# Nanobody edits against an Ignavibacteriota nucleotidyltransferase

Target, a nucleotidyltransferase from Ignavibacteriota: MAEIPDNVKNIIEKLISKLEINQIRIDKAILFGSYAEGKYDEWSDIDLALVSKDFSGSRFYDNLKVLDAALDIDSGISPMTYLPDDFTPDNLFVRDILRKGIQIR

Starting nanobody, numbered sequentially along the chain: QVQLVESGGGLVQAGGSLRLSCTASGRTSSIDEMAWFRQAPGKEREFLATVPYIRDKTYYMDSVKGRFTISRDKGKNTVYLQMDSLKPEDTAVYYCTAALAGSYNKYYWGQGTQVTVSS

Predicted starting complex, target first:
């Protein structure tokens, strides 16, 4: 099985730690997109689904908070934020993440 | 495909009010959140307010809380931004945006509408 680059794992773990310091507990973190499919290069975004009951439920607001937390870590993080109730296979995009993604947490 | 058209911008005196509208057209049944942003000259685009469709609950940045009110008309796929107690610092191009269910990081943006607040 192709593995995630160590630096990408480290970036994700740093982000999760910073979010948790800021009172956003991450229930699930799932890497998807080019890194999960082994088709990445040095310019690829880190596509990351984050699930937390501490999110507000606004995609615009929650994504902004994640990007603010990532400011000193990596500007290539492309977050998708979800409440647990919204992260279900009924959503076809979530279904693809669950099927093809690599769960980090 | 979704198209967004903003209206209601213009010139207003400090302390005045404006009401912005944004109407979505096209494949609007998959929209699950609409929001307002603004961009002042020489500055980065700034998030202001949002209303998710599922929860129908509004969120505001502190810079506009208490002065701006976001609302929507579910029947018309329209979101409004009521702007009261306007300041010269509110001068910017105001953008409407929509997020679609089932699409990550794909947002549709309007052309923007200019708001100018004179002292």
């Amino acid at each position: 099985m192709a593995e995630i680059p160590d630096n990408v794992k480290n970036i994700i773990e740093k982000l999760i730690s910073k979010l948790e310091i800021n009172q956003i507990r991450i229930d699930k973190a799932i890497l998807f997109g080019s890194y999960a499919e082994g088709k990445y290069d040095e310019w690829s975004d880190i596509d990351l689904a984050l699930v937390s009951k501490d999110f507000s439920g606004s995609r615009f607001y929650d994504n902004l908070k994640v990007l603010d937390a990532a400011l000193d870590i990596d500007s290539g993080i492309s977050p998708m934020t979800y409440l647990p109730d919204d992260f279900t296979p009924d959503n076809l995009f979530v279904r693809d993440i669950l099927r093809k993604g690599i769960q980090i947490r | 495909q979704v198209q967004l058209v903003e209206s209601g911008g213009g010139l207003v005196q400090a302390g005045g009010s404006l009401r912005l509208s944004c109407t979505a057209s096209g494949r609007t049944s998959s929209i699950d959140e609409m929001a307002w942003f603004r961009q002042a000259p020489g500055k980065e685009r700034e998030f202001l307010a949002t209303v998710p469709y599922i929860r129908d609950k509004t969120y505001y940045m502190d810079s506009v809380k208490g002065r701006f009110t976001i609302s929507r008309d579910k029947g018309k796929n329209t979101v409004y931004l009521q702007m009261d107690s306007l300041k010269p610092e509110d001068t910017a191009v105001y953008y409407c945006t929509a997020a679609l269910a089932g699409s990550y990081n794909k947002y549709y943006w309007g052309q923007g509408t200019q708001v100018t607040v004179s002292s």

All structures and changes in binding described here were computed, not measured.

## 1. N105V

Judged against the starting design, the N105V variant's predicted hold on the target was neither firmer nor looser. In CDR3, N105 had hydrogen-bonded to target S78 and rested against M80, whereas valine made no lasting contact. Those interactions apparently contributed little. The starting design remained the running best.

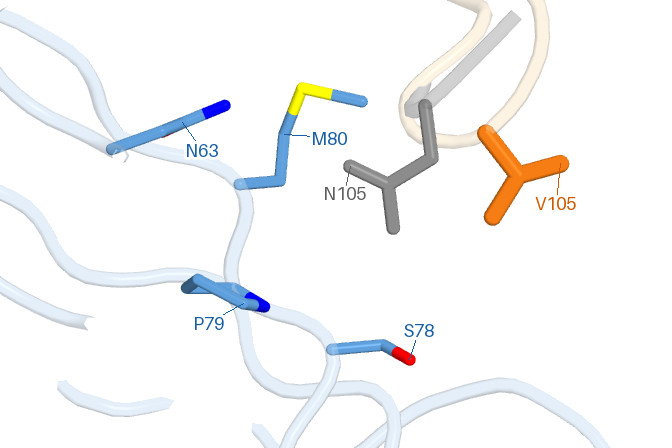
N105V near target S78 and M80, with the old side chain gray, the new one orange and target residues blue. Only one of the repeated predictions is pictured each time, with dashes for its possible hydrogen bonds; a bond that most other predictions lack is treated as absent in the text.

## 2. Y107L

With the running best as the baseline, Y107L lowered predicted affinity. This CDR3 tyrosine had lain against target F60 and hydrogen-bonded to N63. Leucine cannot make that bond, but the variant could not be placed reliably on the target, so the cause was uncertain. The edit was dropped.

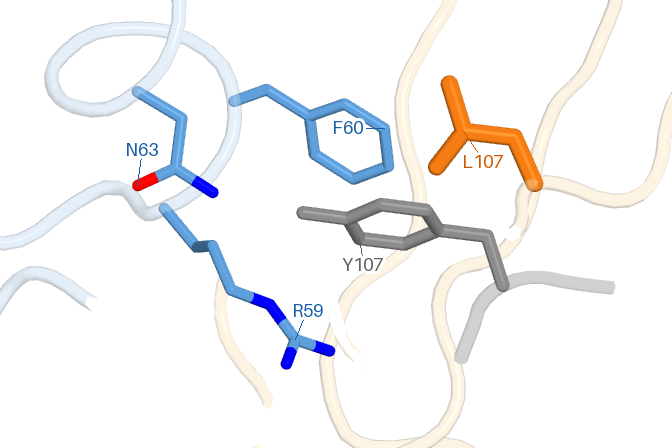
Y107L beside target R59, F60 and N63.

## 3. Y59S and Y107R

The binding outlook for Y59S with Y107R was likely negative. Binder Y59, in CDR2, had contacted target S56 and S58 and hydrogen-bonded to the S56 backbone. Serine offers much less surface, while arginine brought a charge to the position beside target F60. No dependable complex emerged, and neither edit could be singled out. Both were discarded.

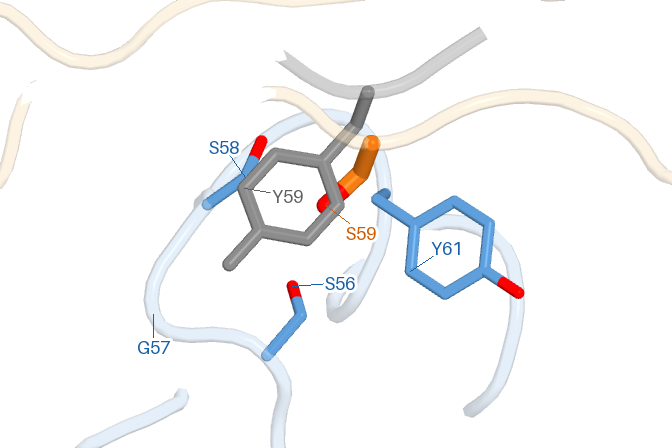
Y59S beside target S56, G57, S58 and Y61.

## 4. Y59M

The Y59M variant's predicted hold was firmer than that of the running best. Methionine gave up the hydrogen bond and the contact with target S58, but kept S56 and reached target Y61. A flexible, nonpolar chain may suit that aromatic neighbor. The backbone of binder Y104 also gained a hydrogen bond to target R59. This variant became the running best.

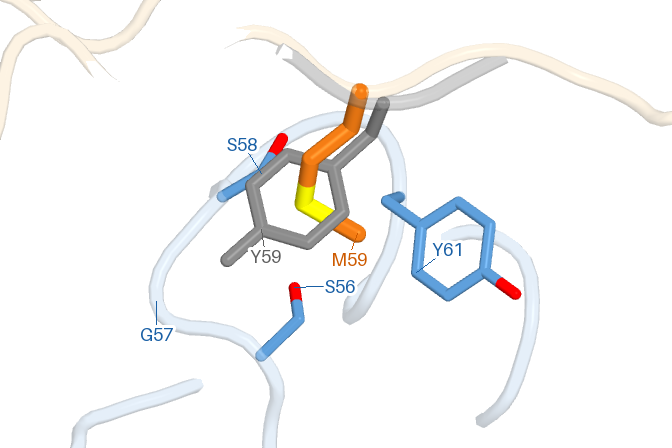
Y59M with target S56, S58 and Y61.

## 5. R55I

Relative to the running best, R55I lowered predicted affinity. In CDR2, R55 had formed a salt bridge with target D86 and leaned on L83. The shorter, uncharged isoleucine met only target G57, and losing the charge pair probably accounted for the cost. Arginine stayed.

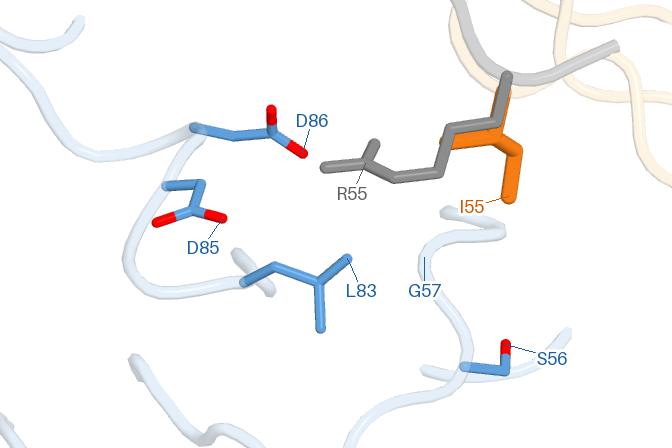
R55I near target G57, L83 and D86.

## 6. M59L and G102Q

For M59L with G102Q, the binding outlook was likely positive. Leucine kept the contact with target Y61 but left S56. In CDR3, G102 had only grazed target F93, whereas glutamine lay against N91 and hydrogen-bonded to the L92 backbone. The backbone of binder A101 also bonded to target N91. This new foothold plausibly helped, though the edits were not tested separately. Both were carried forward.

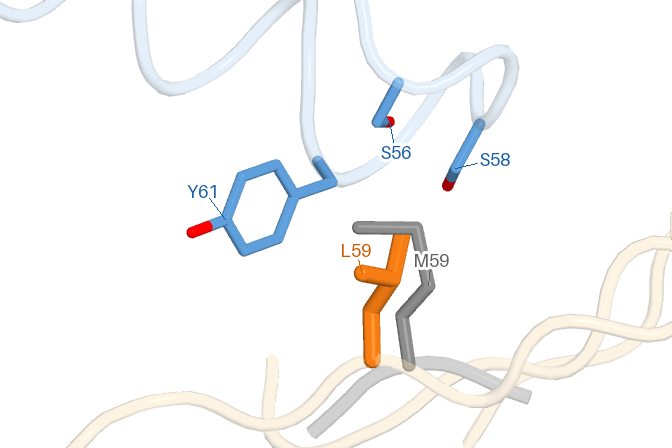
M59L beside target S56, S58 and Y61.

## 7. E33S, L100W and N105I

Judged against the running best, the variant with E33S, L100W and N105I had a far looser predicted hold. In CDR1, E33 had hydrogen-bonded to target S58 and the R59 backbone while touching F60. In CDR3, the L100 backbone had bonded to target R59, and N105 had just brushed M80. Serine may have been too short or tryptophan too bulky, but without a trustworthy placement neither idea could be checked. None was kept.

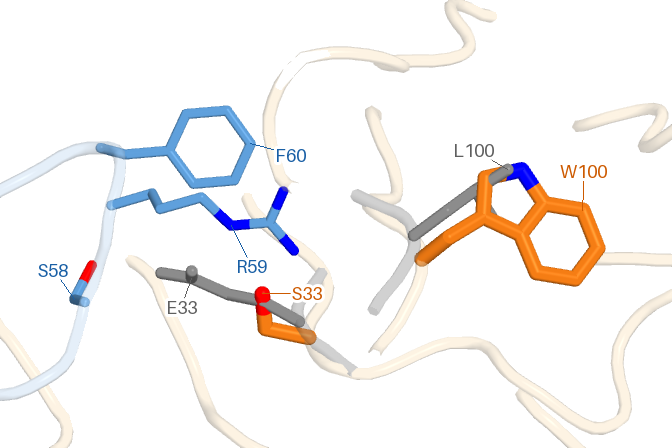
E33S and L100W, laid onto the earlier design's pose, near target S58, R59 and F60.

## 8. D32F

D32F kept predicted affinity about level with the running best. This CDR1 position exchanged a salt bridge with target R59 for contact between a ring and that arginine, and binder Y104 lost its backbone bond to the same residue. Aromatic faces pair well with arginine, which may have offset the losses. The running best was unchanged.

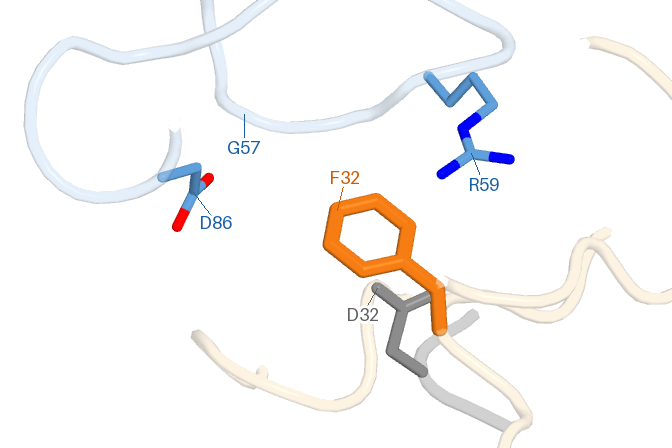
D32F beside target G57, R59 and D86.

## 9. A35Y, T50W and Q102V

The likely outlook for A35Y, T50W and Q102V together was strongly negative. In CDR1, tyrosine kept alanine's contact with target F60 and added hydrogen bonds along S58 to F60. In CDR2, tryptophan pressed against target G57 and S58, where threonine had made little contact.

However, binder E33 lost its bonds to target S58 and the R59 backbone, forming a salt bridge with R59 instead, and valine abandoned target N91 and L92. The large rings may have displaced a better arrangement, so new contacts need not mean progress. All three edits were dropped.

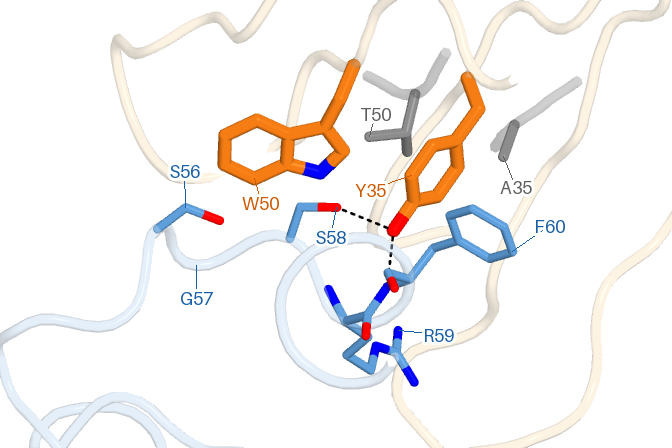
A35Y and T50W along target S56 to F60.

## 10. P52V

The P52V variant was predicted to hold the target more firmly than the running best. Both proline and valine sat against target S58, but binder K57 gained a hydrogen bond to the target S56 backbone. Removing proline's constraint may have let CDR2 settle more favorably. The edit was retained.

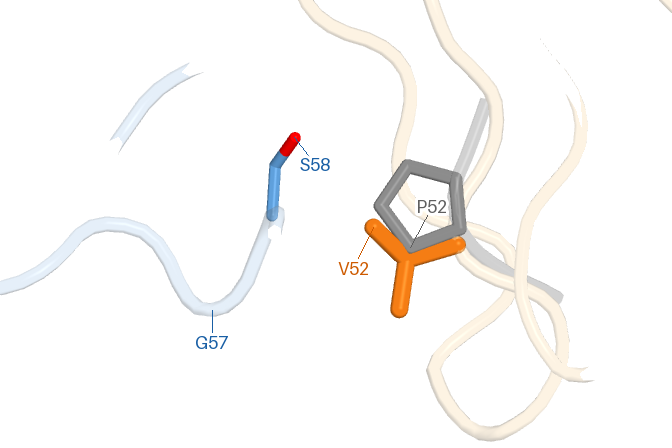
P52V next to target G57 and S58.

## 11. E33N, A35F and T50Y

With the running best as the baseline, E33N, A35F and T50Y sharply lowered predicted affinity, and the complex could not be modelled reliably. The edits shortened and neutralized the side chain bonded to target S58 and R59, and again replaced small residues near target F60 with rings. Crowding was plausible but unproven. The running best stood.

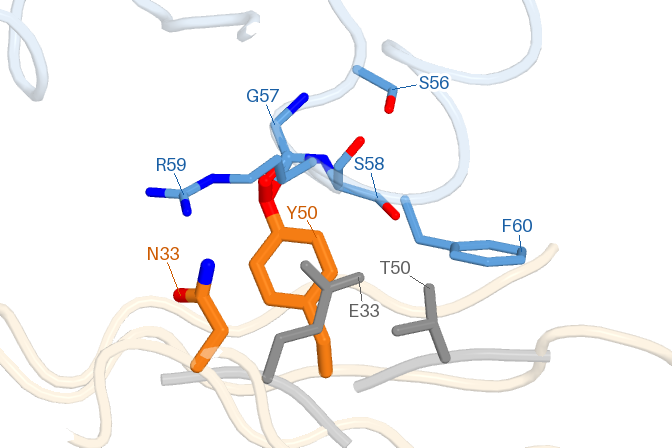
E33N and T50Y near target S58, R59 and F60.

## 12. D32F, S103F and Y107T

The binding outlook for D32F, S103F and Y107T was likely positive. Binder F32 replaced the salt bridge with contacts to target R59 and D86. In CDR3, S103 had skimmed target R59, and F103 found no consistent partner. Threonine preserved contact with target F60, while Y107 had already lost its bond to N63. The backbone of binder A101 gained a bond to target R59.

D32F alone had been neutral, so the gain presumably involved the other edits or their combination. All three entered the running best.

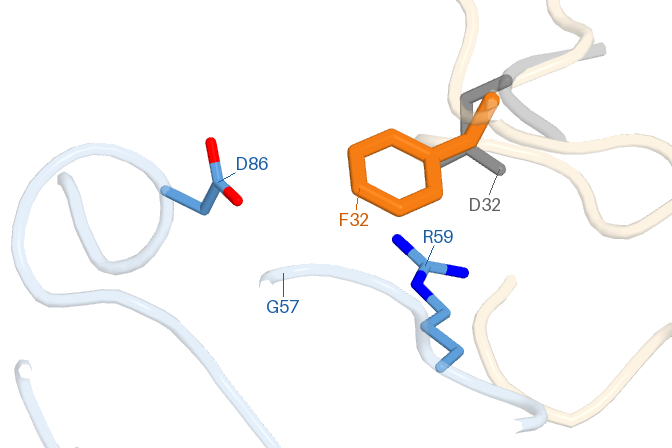
D32F with target G57, R59 and D86.

## 13. Y104V

Against the running best, the Y104V variant's predicted hold was looser. By now this CDR3 tyrosine lay among target R59, N63, M80, Y82 and F93, hydrogen-bonding to N63 and the T81 backbone. Valine retained only R59, M80 and F93, probably lacking both the reach and the polar tip for this site. Tyrosine was kept.

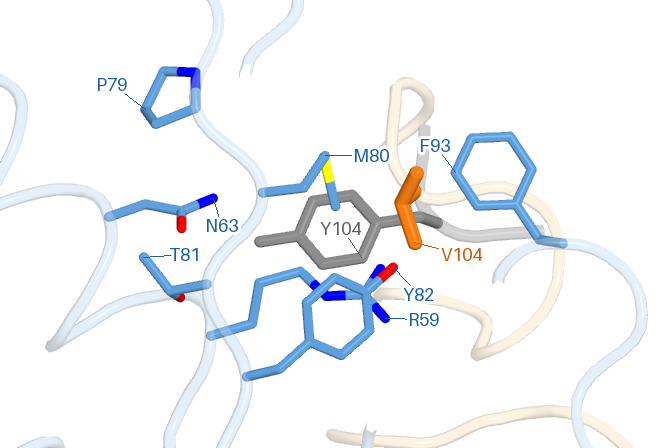
Y104V among target R59, N63, M80, T81, Y82 and F93.

## 14. S30G, F32D and Q102T

Together, S30G, F32D and Q102T lowered predicted affinity from that of the running best. CDR1 position 30 had no stable contact before or after. Aspartate restored the salt bridge with target R59 but lost D86. Threonine merely brushed target F93, giving up glutamine's contacts with N91 and L92. That loss was a plausible cause, though not an isolated one. The variant was set aside.

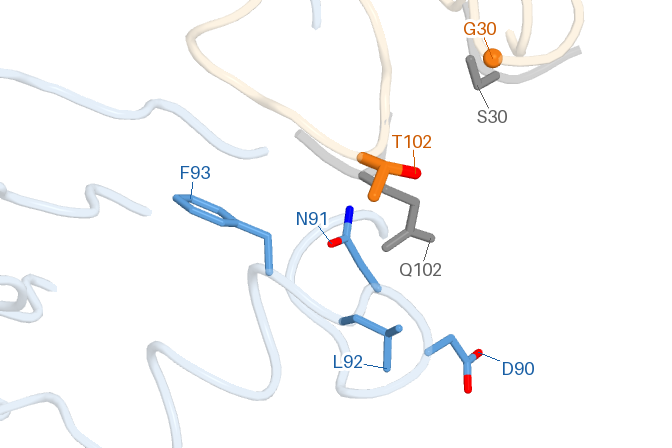
Q102T and S30G, with target D90, N91, L92 and F93.

## 15. T97R

The binding outlook for T97R was likely positive. At the base of CDR3, threonine and arginine both contacted target F60, and binder Y104 newly rested against target T81. Arginine's flat, charged end can interact favorably with an aromatic ring, a possible reason for the gain. This variant became the running best.

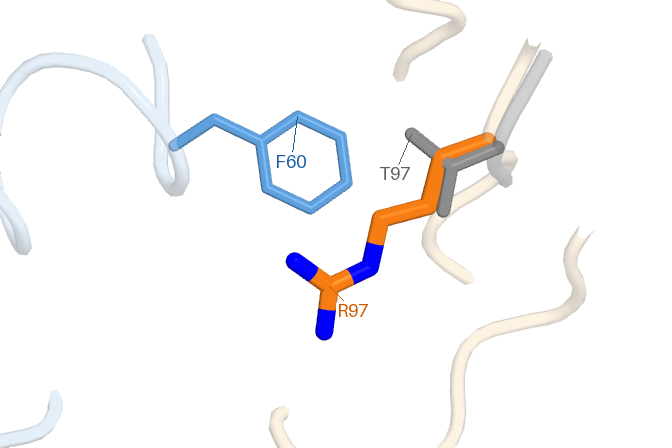
T97R beside target F60.

## 16. R97M

Judged against the running best, the R97M variant had a looser predicted hold. Methionine still reached target F60, but binder Y104 lost its close fit against target T81, and binder T107 left F60. Length alone seemed insufficient, suggesting that arginine's charged group mattered. R97 stayed.

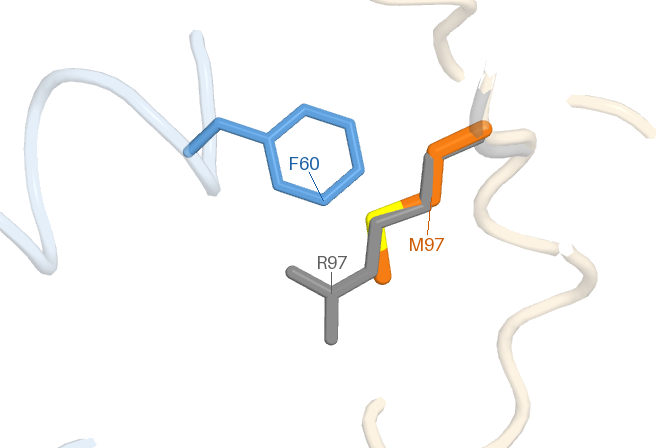
R97M beside target F60.

## 17. R55Q and Y104F

With the running best as the baseline, R55Q and Y104F greatly lowered predicted affinity. Glutamine lost the salt bridge to target D86 and found no replacement. Phenylalanine kept most of tyrosine's neighbors, but lost target F93 and, lacking a hydroxyl, the hydrogen bonds to T81. Binder A101 and Q102 also gave up interactions with target N91. The edits' shares could not be separated, and neither was kept.

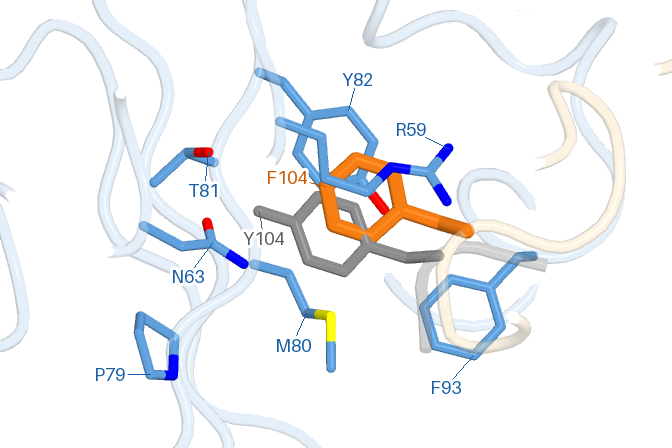
Y104F among target R59, M80, T81, Y82 and F93.

## The final design

The best design overall was variant 15, which carried D32F, P52V, Y59L, T97R, G102Q, S103F and Y107T. Its interface was modelled with confidence, and its predicted binding was far better than at the start.

Final sequence: QVQLVESGGGLVQAGGSLRLSCTASGRTSSIFEMAWFRQAPGKEREFLATVVYIRDKTLYMDSVKGRFTISRDKGKNTVYLQMDSLKPEDTAVYYCRAALAQFYNKTYWGQGTQVTVSS

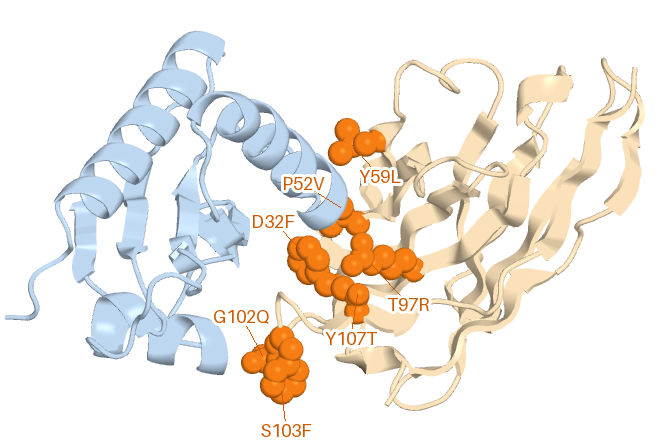
The final complex, with the target pale blue, the binder pale orange and side chains that differ from the start as orange spheres.

## What the target wants from a binder

The predictions favored enclosing target F60 with binder A35, F37, F47, R97, A99 and T107, with arginine preferred to threonine or methionine at 97. Nonpolar side chains at binder 59 and 61 suited target Y61, and valine did better than proline at 52, beside target S58.

Around that core, the favored designs kept binder E33 bonded to target S58 and R59, R55 paired with target D86, and Y104 reaching target T81. Binder Q102 and the backbones of L100 and A101 secured target R59, N91 and L92, although glutamine's benefit was only seen alongside other edits. Binder position 32 accepted aspartate or phenylalanine, and N105 appeared dispensable.

The predictions argued against removing the charge at binder 55 or shrinking Y104. They also disfavored, on the evidence of combined edits only, shortening binder E33 or Q102 and placing large rings at both 35 and 50.